# Side-chain swaps in a minibinder against a bacterial HD/PDEase domain-containing protein

The target is a bacterial HD/PDEase domain-containing protein.

Target sequence: MKFDLEYSFKIPDDVKKIIKKYYPKKSLAYKYLFIHSVKVTELSLKIAKHNKKLKLDKDFIIKGAMLHDIGIIKTNAPDIGCHGKHRYIAHTYLGRKILEKEGLHDIAPVCERHVGVGLSVQDIIKSKFPLPHHDMIPITNEEKLICYADKFYSKSDKHLLIPKPPDKIRKKILKYGVDKLEIFEEFVELFGIDYIY

Starting binder sequence: MSTREERGYNQPSPLLQRFVAFAKANGAVIGEESPSESGLEVKSKEGIRKIIAFLEAEKDIPNPVLRRRIAFFLRVLYEQLAR

All structures and outcomes here are computational predictions, not assay measurements.

## The loop at position 32 and helix 3

The first candidate swaps E to L at position 32, in a binder loop whose backbone hydrogen-bonds to the backbone of target K175. Against the reference (the best design so far, here the starting one), it likely loses on binding by a wide margin. L32 keeps the hydrogen bond and adds packing against target K175 and Y176, so the contacts don't explain the loss. This loop position may simply prefer a polar or acidic side chain.

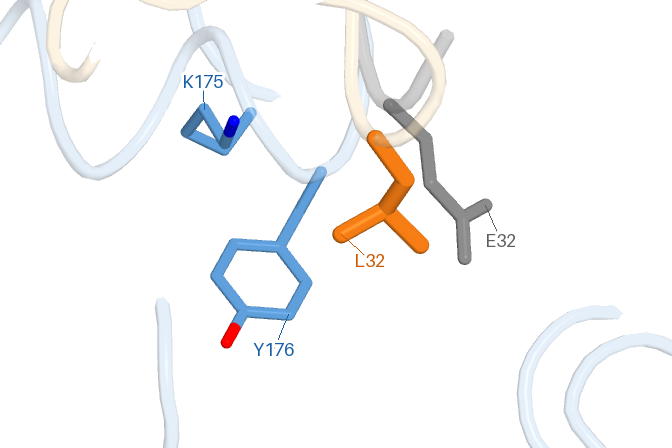
E to L at position 32 beside target K175 and Y176, with the old side chain in gray, the new one in orange and target residues in blue. Each close-up shows one of several predicted models, with close polar atoms joined by dashes; the text follows the consensus of the predictions, so the two can differ.

Next is R to K at position 68, in helix 3. The arginine forms salt bridges with target E185 and E189, hydrogen-bonds to the E185 backbone, rests against V188 and E189, and sits near the like-charged R170. In the prediction, this variant performs far worse than the reference. It has no reliable bound pose, so the cause is unclear, but keeping the positive charge is evidently not enough here.

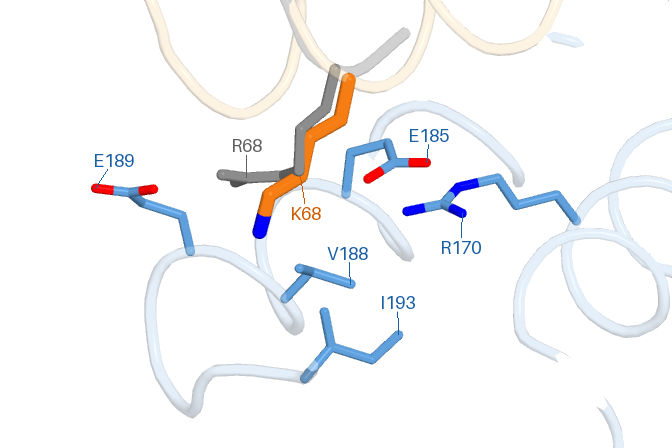
R to K at position 68, overlaid on the earlier design's pose, with target R170, E185, V188 and E189.

Further along helix 3 comes Y to R at position 78, where the tyrosine makes no consistent contact with the target. The swap likely makes this a tighter binder, and it is carried forward as the new reference. R78 has no consistent contact either, while binder R68 loses both its closeness to target R170 and its salt bridge with E185. The benefit may be indirect, perhaps through the helix or overall charge.

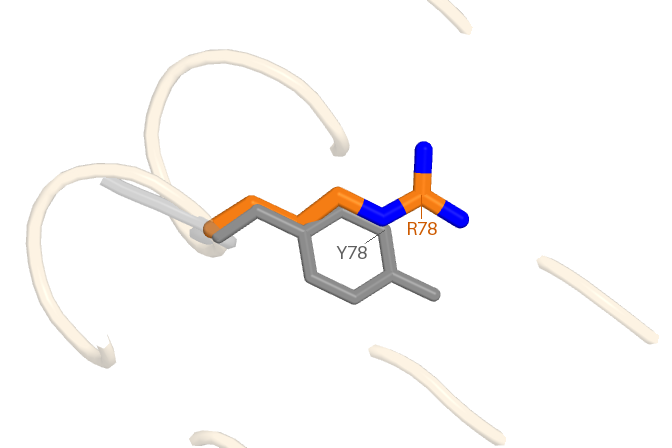
Y to R at position 78, with no target residue near enough to draw.

## Strand 1, the loops and helix 1

In strand 1, I to L at position 30 changes a residue that only grazes target L174 and V178. After the swap, the binder is predicted to show about the same affinity as the reference, which stays as it is. L30 brushes V178 alone. So marginal a contact probably does little to distinguish two similar hydrophobic side chains.

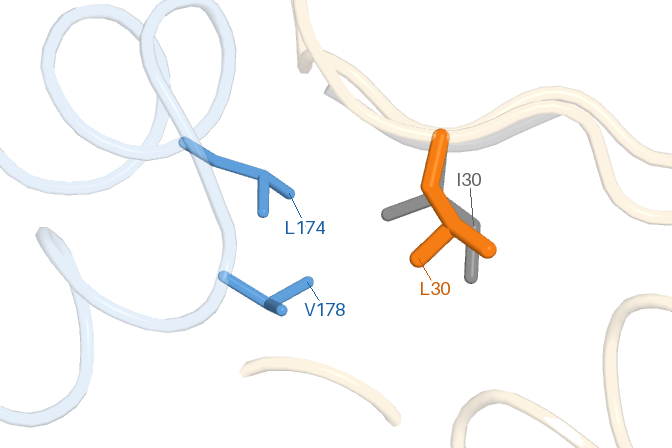
I to L at position 30, with target L174 and V178.

The next candidate has E to L at position 37, replacing a loop glutamate in light contact with target K171 and K175. We'd expect its binding to be much weaker than the reference's. No dependable complex emerges. An acid near two lysines may offer useful electrostatic attraction even without a steady salt bridge, or leucine may disturb the loop's shape.

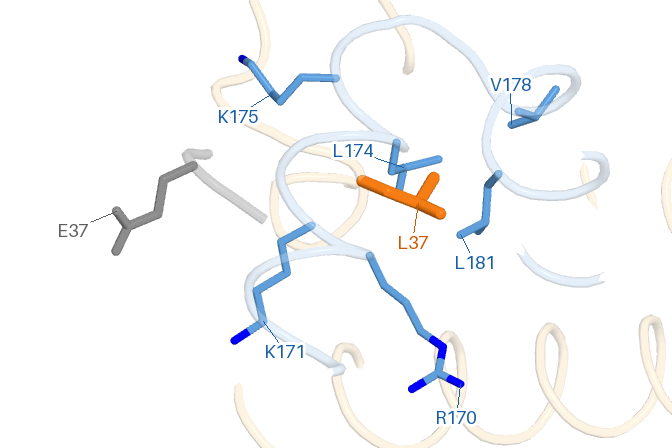
E to L at position 37, overlaid on the earlier design's pose, with target residues including K171 and K175.

N to Y at position 10 changes a loop residue that hydrogen-bonds to target S120, D123 and D179. Judged against the reference, it confers sharply diminished predicted binding. Y10 makes none of those bonds and lies against target E182 instead. Its binder neighbors suffer too: R7 loses its salt bridge to E182, Y9 its hydrogen bond to the V117 backbone, and R4 its packing against I183. A small amide that both donates and accepts hydrogen bonds seems to fit this polar site much better than a bulky ring.

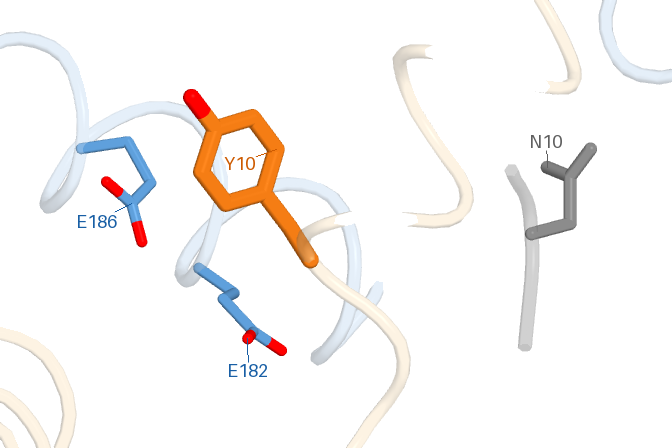
N to Y at position 10, with the old binder overlaid on the new pose beside target E182 and E186.

In helix 1, V to A at position 20 shortens a side chain that rests against target V178. This candidate likely loses heavily to the reference on binding. A20 no longer makes steady contact with the target, which suggests that valine's extra carbons complete a small but valuable hydrophobic patch.

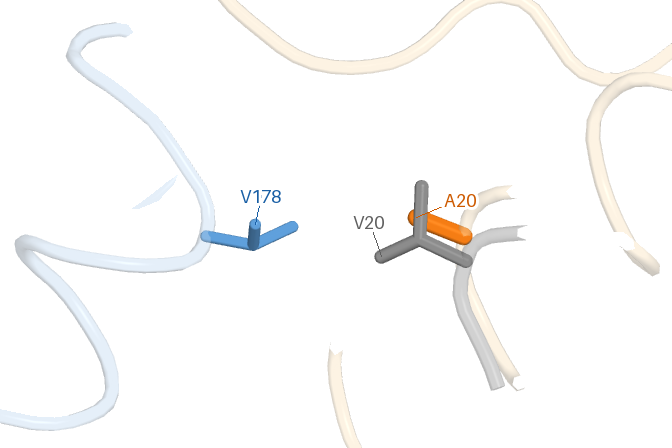
V to A at position 20, with target V178.

Near the binder's N terminus, R to S at position 4 replaces an arginine that pairs with target E182 and E186 and leans on I183. The modelled variant performs worse than the reference. S4 has no steady contact. Binder R7 picks up target E186, but Y9 shifts its packing from target S120 to G118, and N10 loses its bond to D179. The cost may come from this rearranged loop as much as from the missing charge.

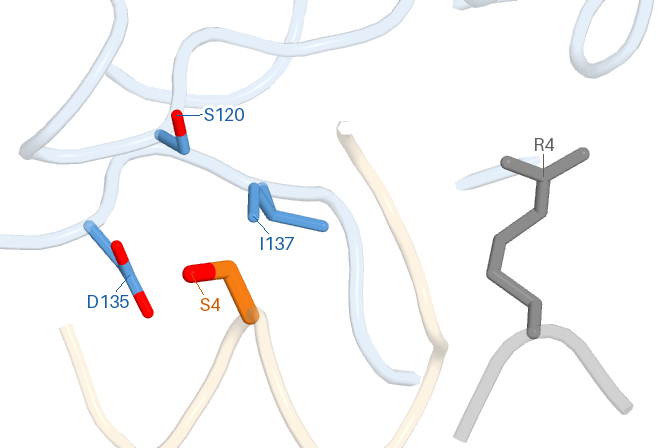
R to S at position 4, with the old binder overlaid on the new pose beside target S120, D135 and I137.

## The target-facing side of helix 3

E to V at position 79 replaces a glutamate that forms a salt bridge with target K171. It likely makes for a far looser binder than the reference. The variant cannot be placed on the target with confidence, so the salt bridge is only one suspect. Valine is also a poorer helix former and might unsettle the end of helix 3.

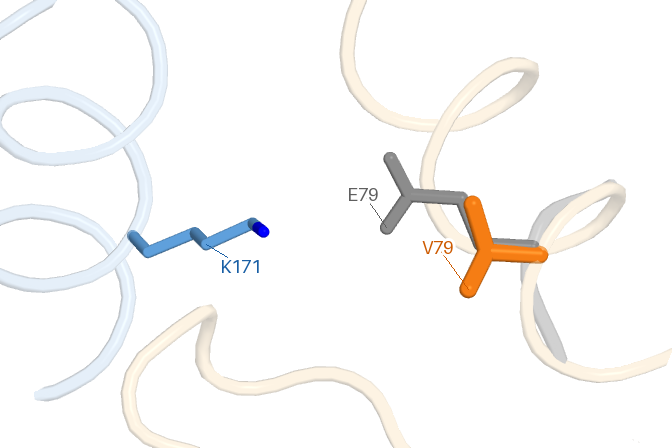
E to V at position 79, overlaid on the earlier design's pose, with target K171.

With F to G at position 73, the residue in question is an aromatic ring lying against target L174 and L181. After this swap, the binder is predicted to show a large loss in affinity relative to the reference. Again there is no trustworthy pose. Glycine probably leaves a gap over the two leucines and makes the helix more flexible.

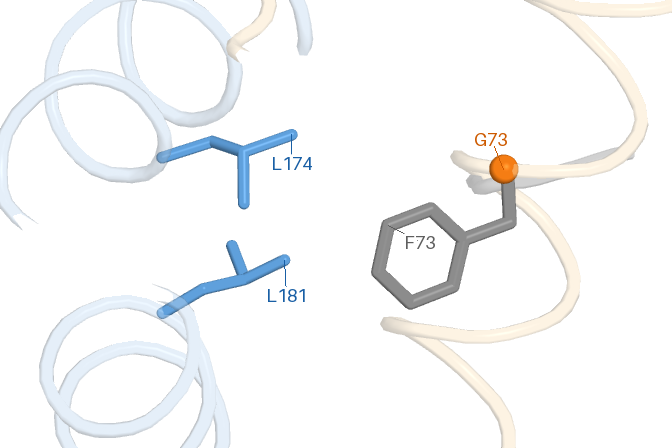
F to G at position 73, overlaid on the earlier design's pose, with target L174 and L181.

Then comes R to H at position 75, where the arginine forms a salt bridge with target D167 while sitting near the positive R170. We'd expect much weaker binding than the reference's. H75 only skims D167. Histidine is shorter and mostly neutral at physiological pH, so it plausibly lacks both the reach and the charge for that pairing.

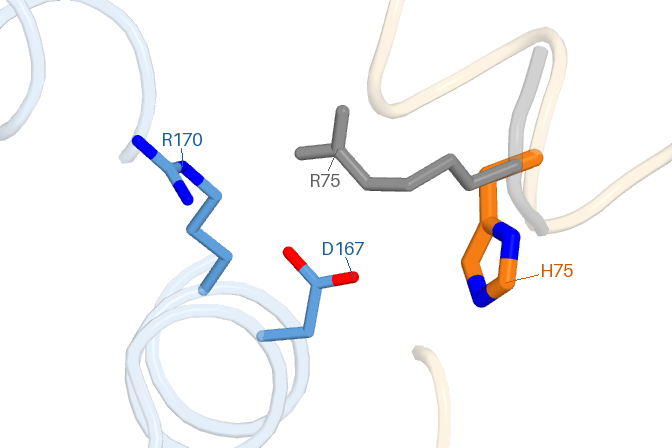
R to H at position 75, with target D167 and R170.

R to V at position 69 replaces an arginine that lies against target L181 and forms a salt bridge with E182. Judged against the reference, it confers greatly improved predicted binding, and this candidate, which also carries R78, becomes the reference. V69 packs against target L181 and E185, and neighboring binder R68 gains packing, a salt bridge and a backbone hydrogen bond with E185.

A compact hydrophobic side chain may let helix 3 seat better against the leucine and the nonpolar stem of the glutamate. The predicted gain comes despite the loss of three polar links: position 69 to target E182, binder N10 to D179, and binder E79 to K171.

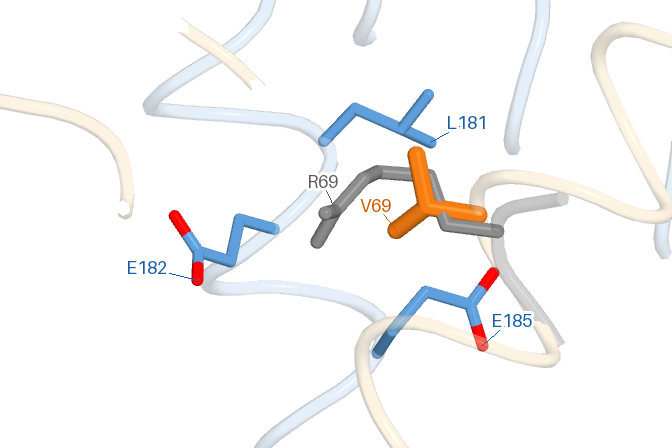
R to V at position 69, with target L181, E182 and E185.

## The N-terminal loop and helix 1

On this new reference, R to E at position 4 reverses the charge of a residue that pairs with target E182 and E186 and packs against I183 and E186. It likely ties on binding, and R4 stays. E4 makes no lasting contact, while binder R7 gains a salt bridge to E186 and packing against E182. R7 may be covering for the loss, though it also reached E186 with serine at position 4. Those two swaps were made on different references, so they don't show that glutamate is preferable to serine.

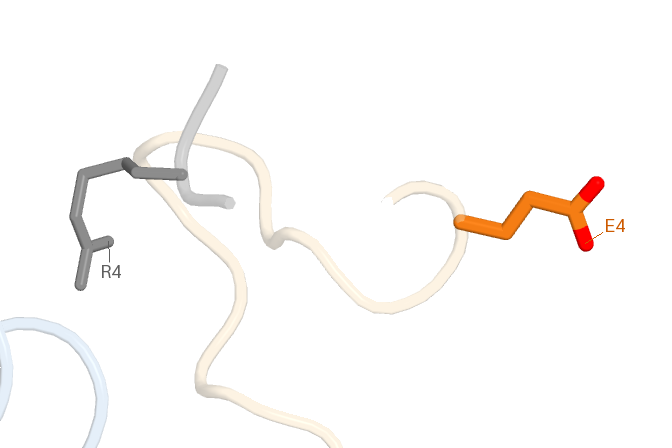
R to E at position 4, with the old binder overlaid on the new pose and no target residue near enough to draw.

In helix 1, L to H at position 16 changes a leucine that sits against target V178 and E182. The variant is computed to perform worse than the reference. H16 still touches V178 and now hydrogen-bonds to E182, and binder N10 regains its bond to target D179. The added bonds may not repay the cost of partly burying a polar ring where leucine gave hydrophobic contact.

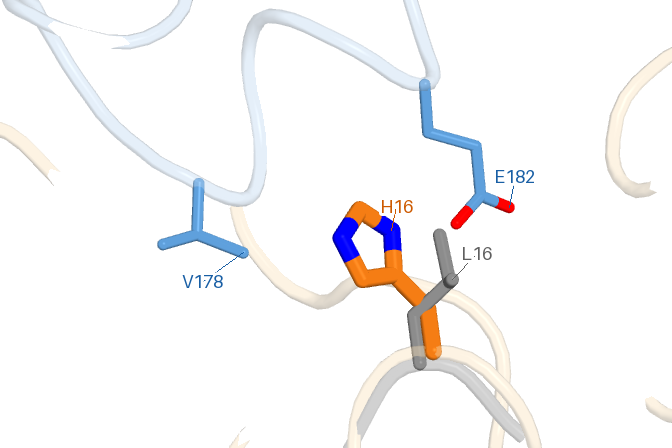
L to H at position 16, with target V178 and E182.

## Helix 3 and the backbone contact with target K175

F to L at position 73 revisits the ring that covers target L174 and L181. The swap likely leaves the binder neither tighter nor looser than the reference, and it is not kept. L73 touches both leucines only lightly, and binder E79 recovers its salt bridge with target K171. Taken with the glycine result, this suggests the position needs a sizeable, helix-friendly hydrophobic residue, though not necessarily an aromatic one.

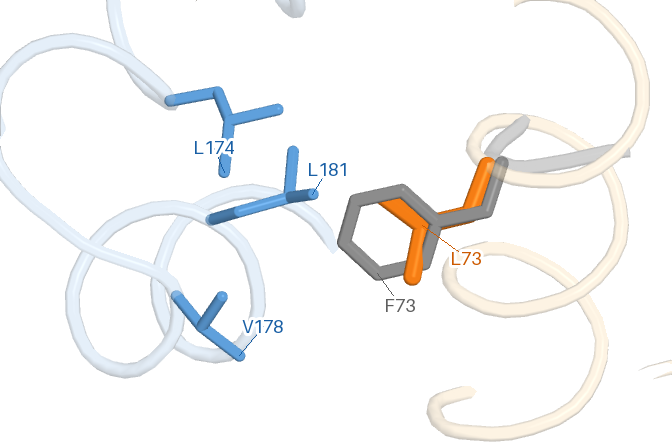
F to L at position 73, with target L174, V178 and L181.

V to I at position 69 adds one carbon to the side chain resting on target L181 and E185. The prediction is rough parity in affinity with the reference, so valine stays. I69 keeps both contacts and reaches target E182, while binder R68 is again close to the like-charged target R170. The site seems to accept either branched hydrophobic residue, with no evident reward for extra bulk.

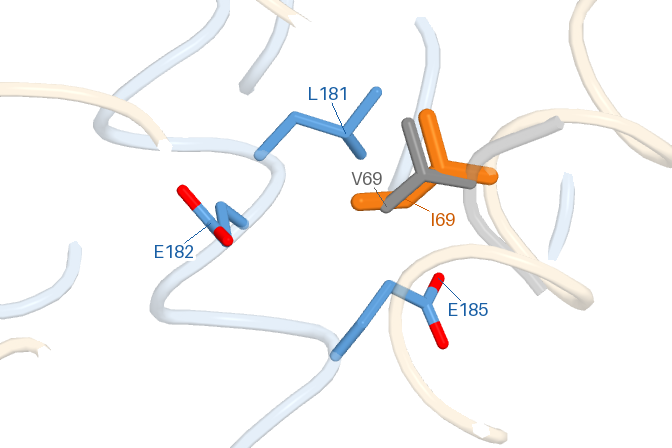
V to I at position 69, with target L181, E182 and E185.

Back in the loop, E to D at position 32 shortens the residue whose backbone pairs with that of target K175. We'd expect binding on par with the reference's, and the swap is not adopted. D32 keeps the hydrogen bond, although binder Y9 loses its bond to the target G118 backbone. Given how leucine fared, polarity or charge probably matters more here than length.

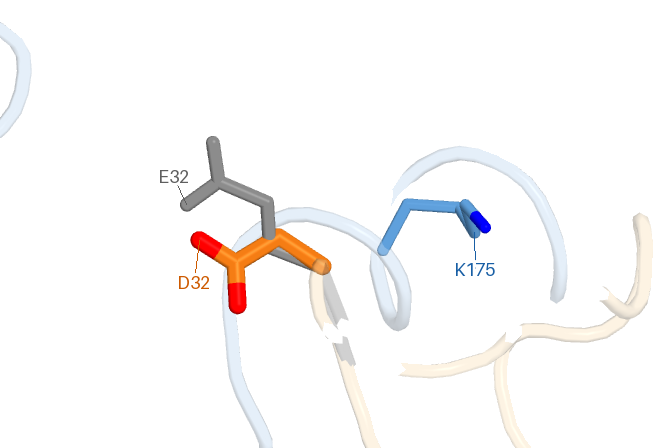
E to D at position 32, with target K175.

R to E at position 68 reverses a charge that pairs with target E185 and E189. The arginine also packs against both of them and V188, and hydrogen-bonds to the E185 backbone. Judged against the reference, the swap confers no clear change in predicted binding, so R68 stays. E68 retains only the packing against E185, where it puts two negative charges close together.

The contacts don't explain why this is tolerated when lysine was not. The binder has since acquired R78 and V69, which may make it less dependent on position 68.

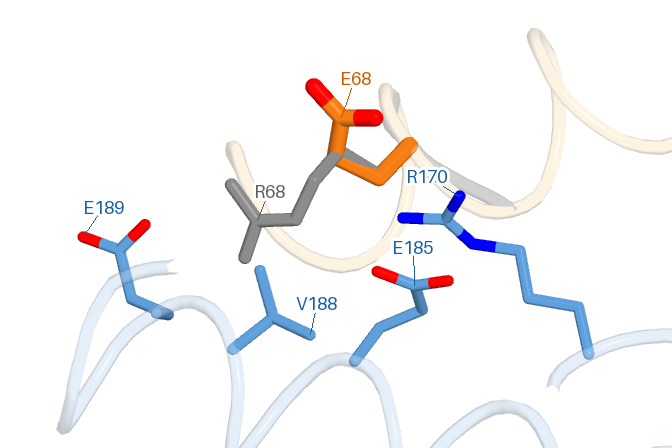
R to E at position 68, with target R170, E185, V188 and E189.

## The whole interface

The best design overall carries Y to R at position 78 and R to V at position 69. It is predicted to bind far better than the starting design, with a confidently modelled interface.

Final binder sequence: MSTREERGYNQPSPLLQRFVAFAKANGAVIGEESPSESGLEVKSKEGIRKIIAFLEAEKDIPNPVLRRVIAFFLRVLREQLAR

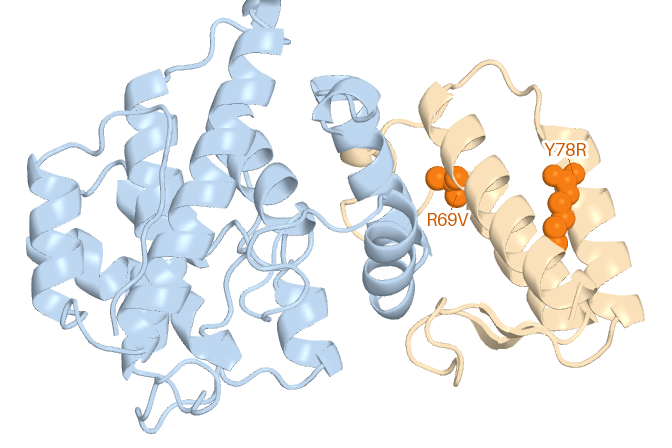
The whole final complex, with the target in pale blue, the binder in pale orange and the changed side chains, V69 and R78, as orange spheres.

The predictions favor a binder that lays hydrophobic side chains over target L174, V178 and L181. That means leucine at position 16, valine at 20, valine or isoleucine at 69, and phenylalanine or leucine at 73. Binder F72 also packs here, though it was never varied.

Around that patch, they favor N10 for hydrogen bonds to target S120 and D123, R75 for the salt bridge with target D167, and acidic residues at binder positions 32, 37 and 79, near target K171 and K175. Arginine is preferred to tyrosine at 78 despite having no steady contact. With V69 and R78 in place, either R4 or R68 can become glutamate at little predicted cost, so their salt bridges look dispensable in that setting.

They argue against cutting positions 20 and 73 down to tiny residues, putting a bulky ring at 10 or histidine at 16 or 75, and making the acidic positions 32, 37 and 79 hydrophobic. At position 69, they prefer compact packing against target L181 and E185 to a long arginine reaching for E182.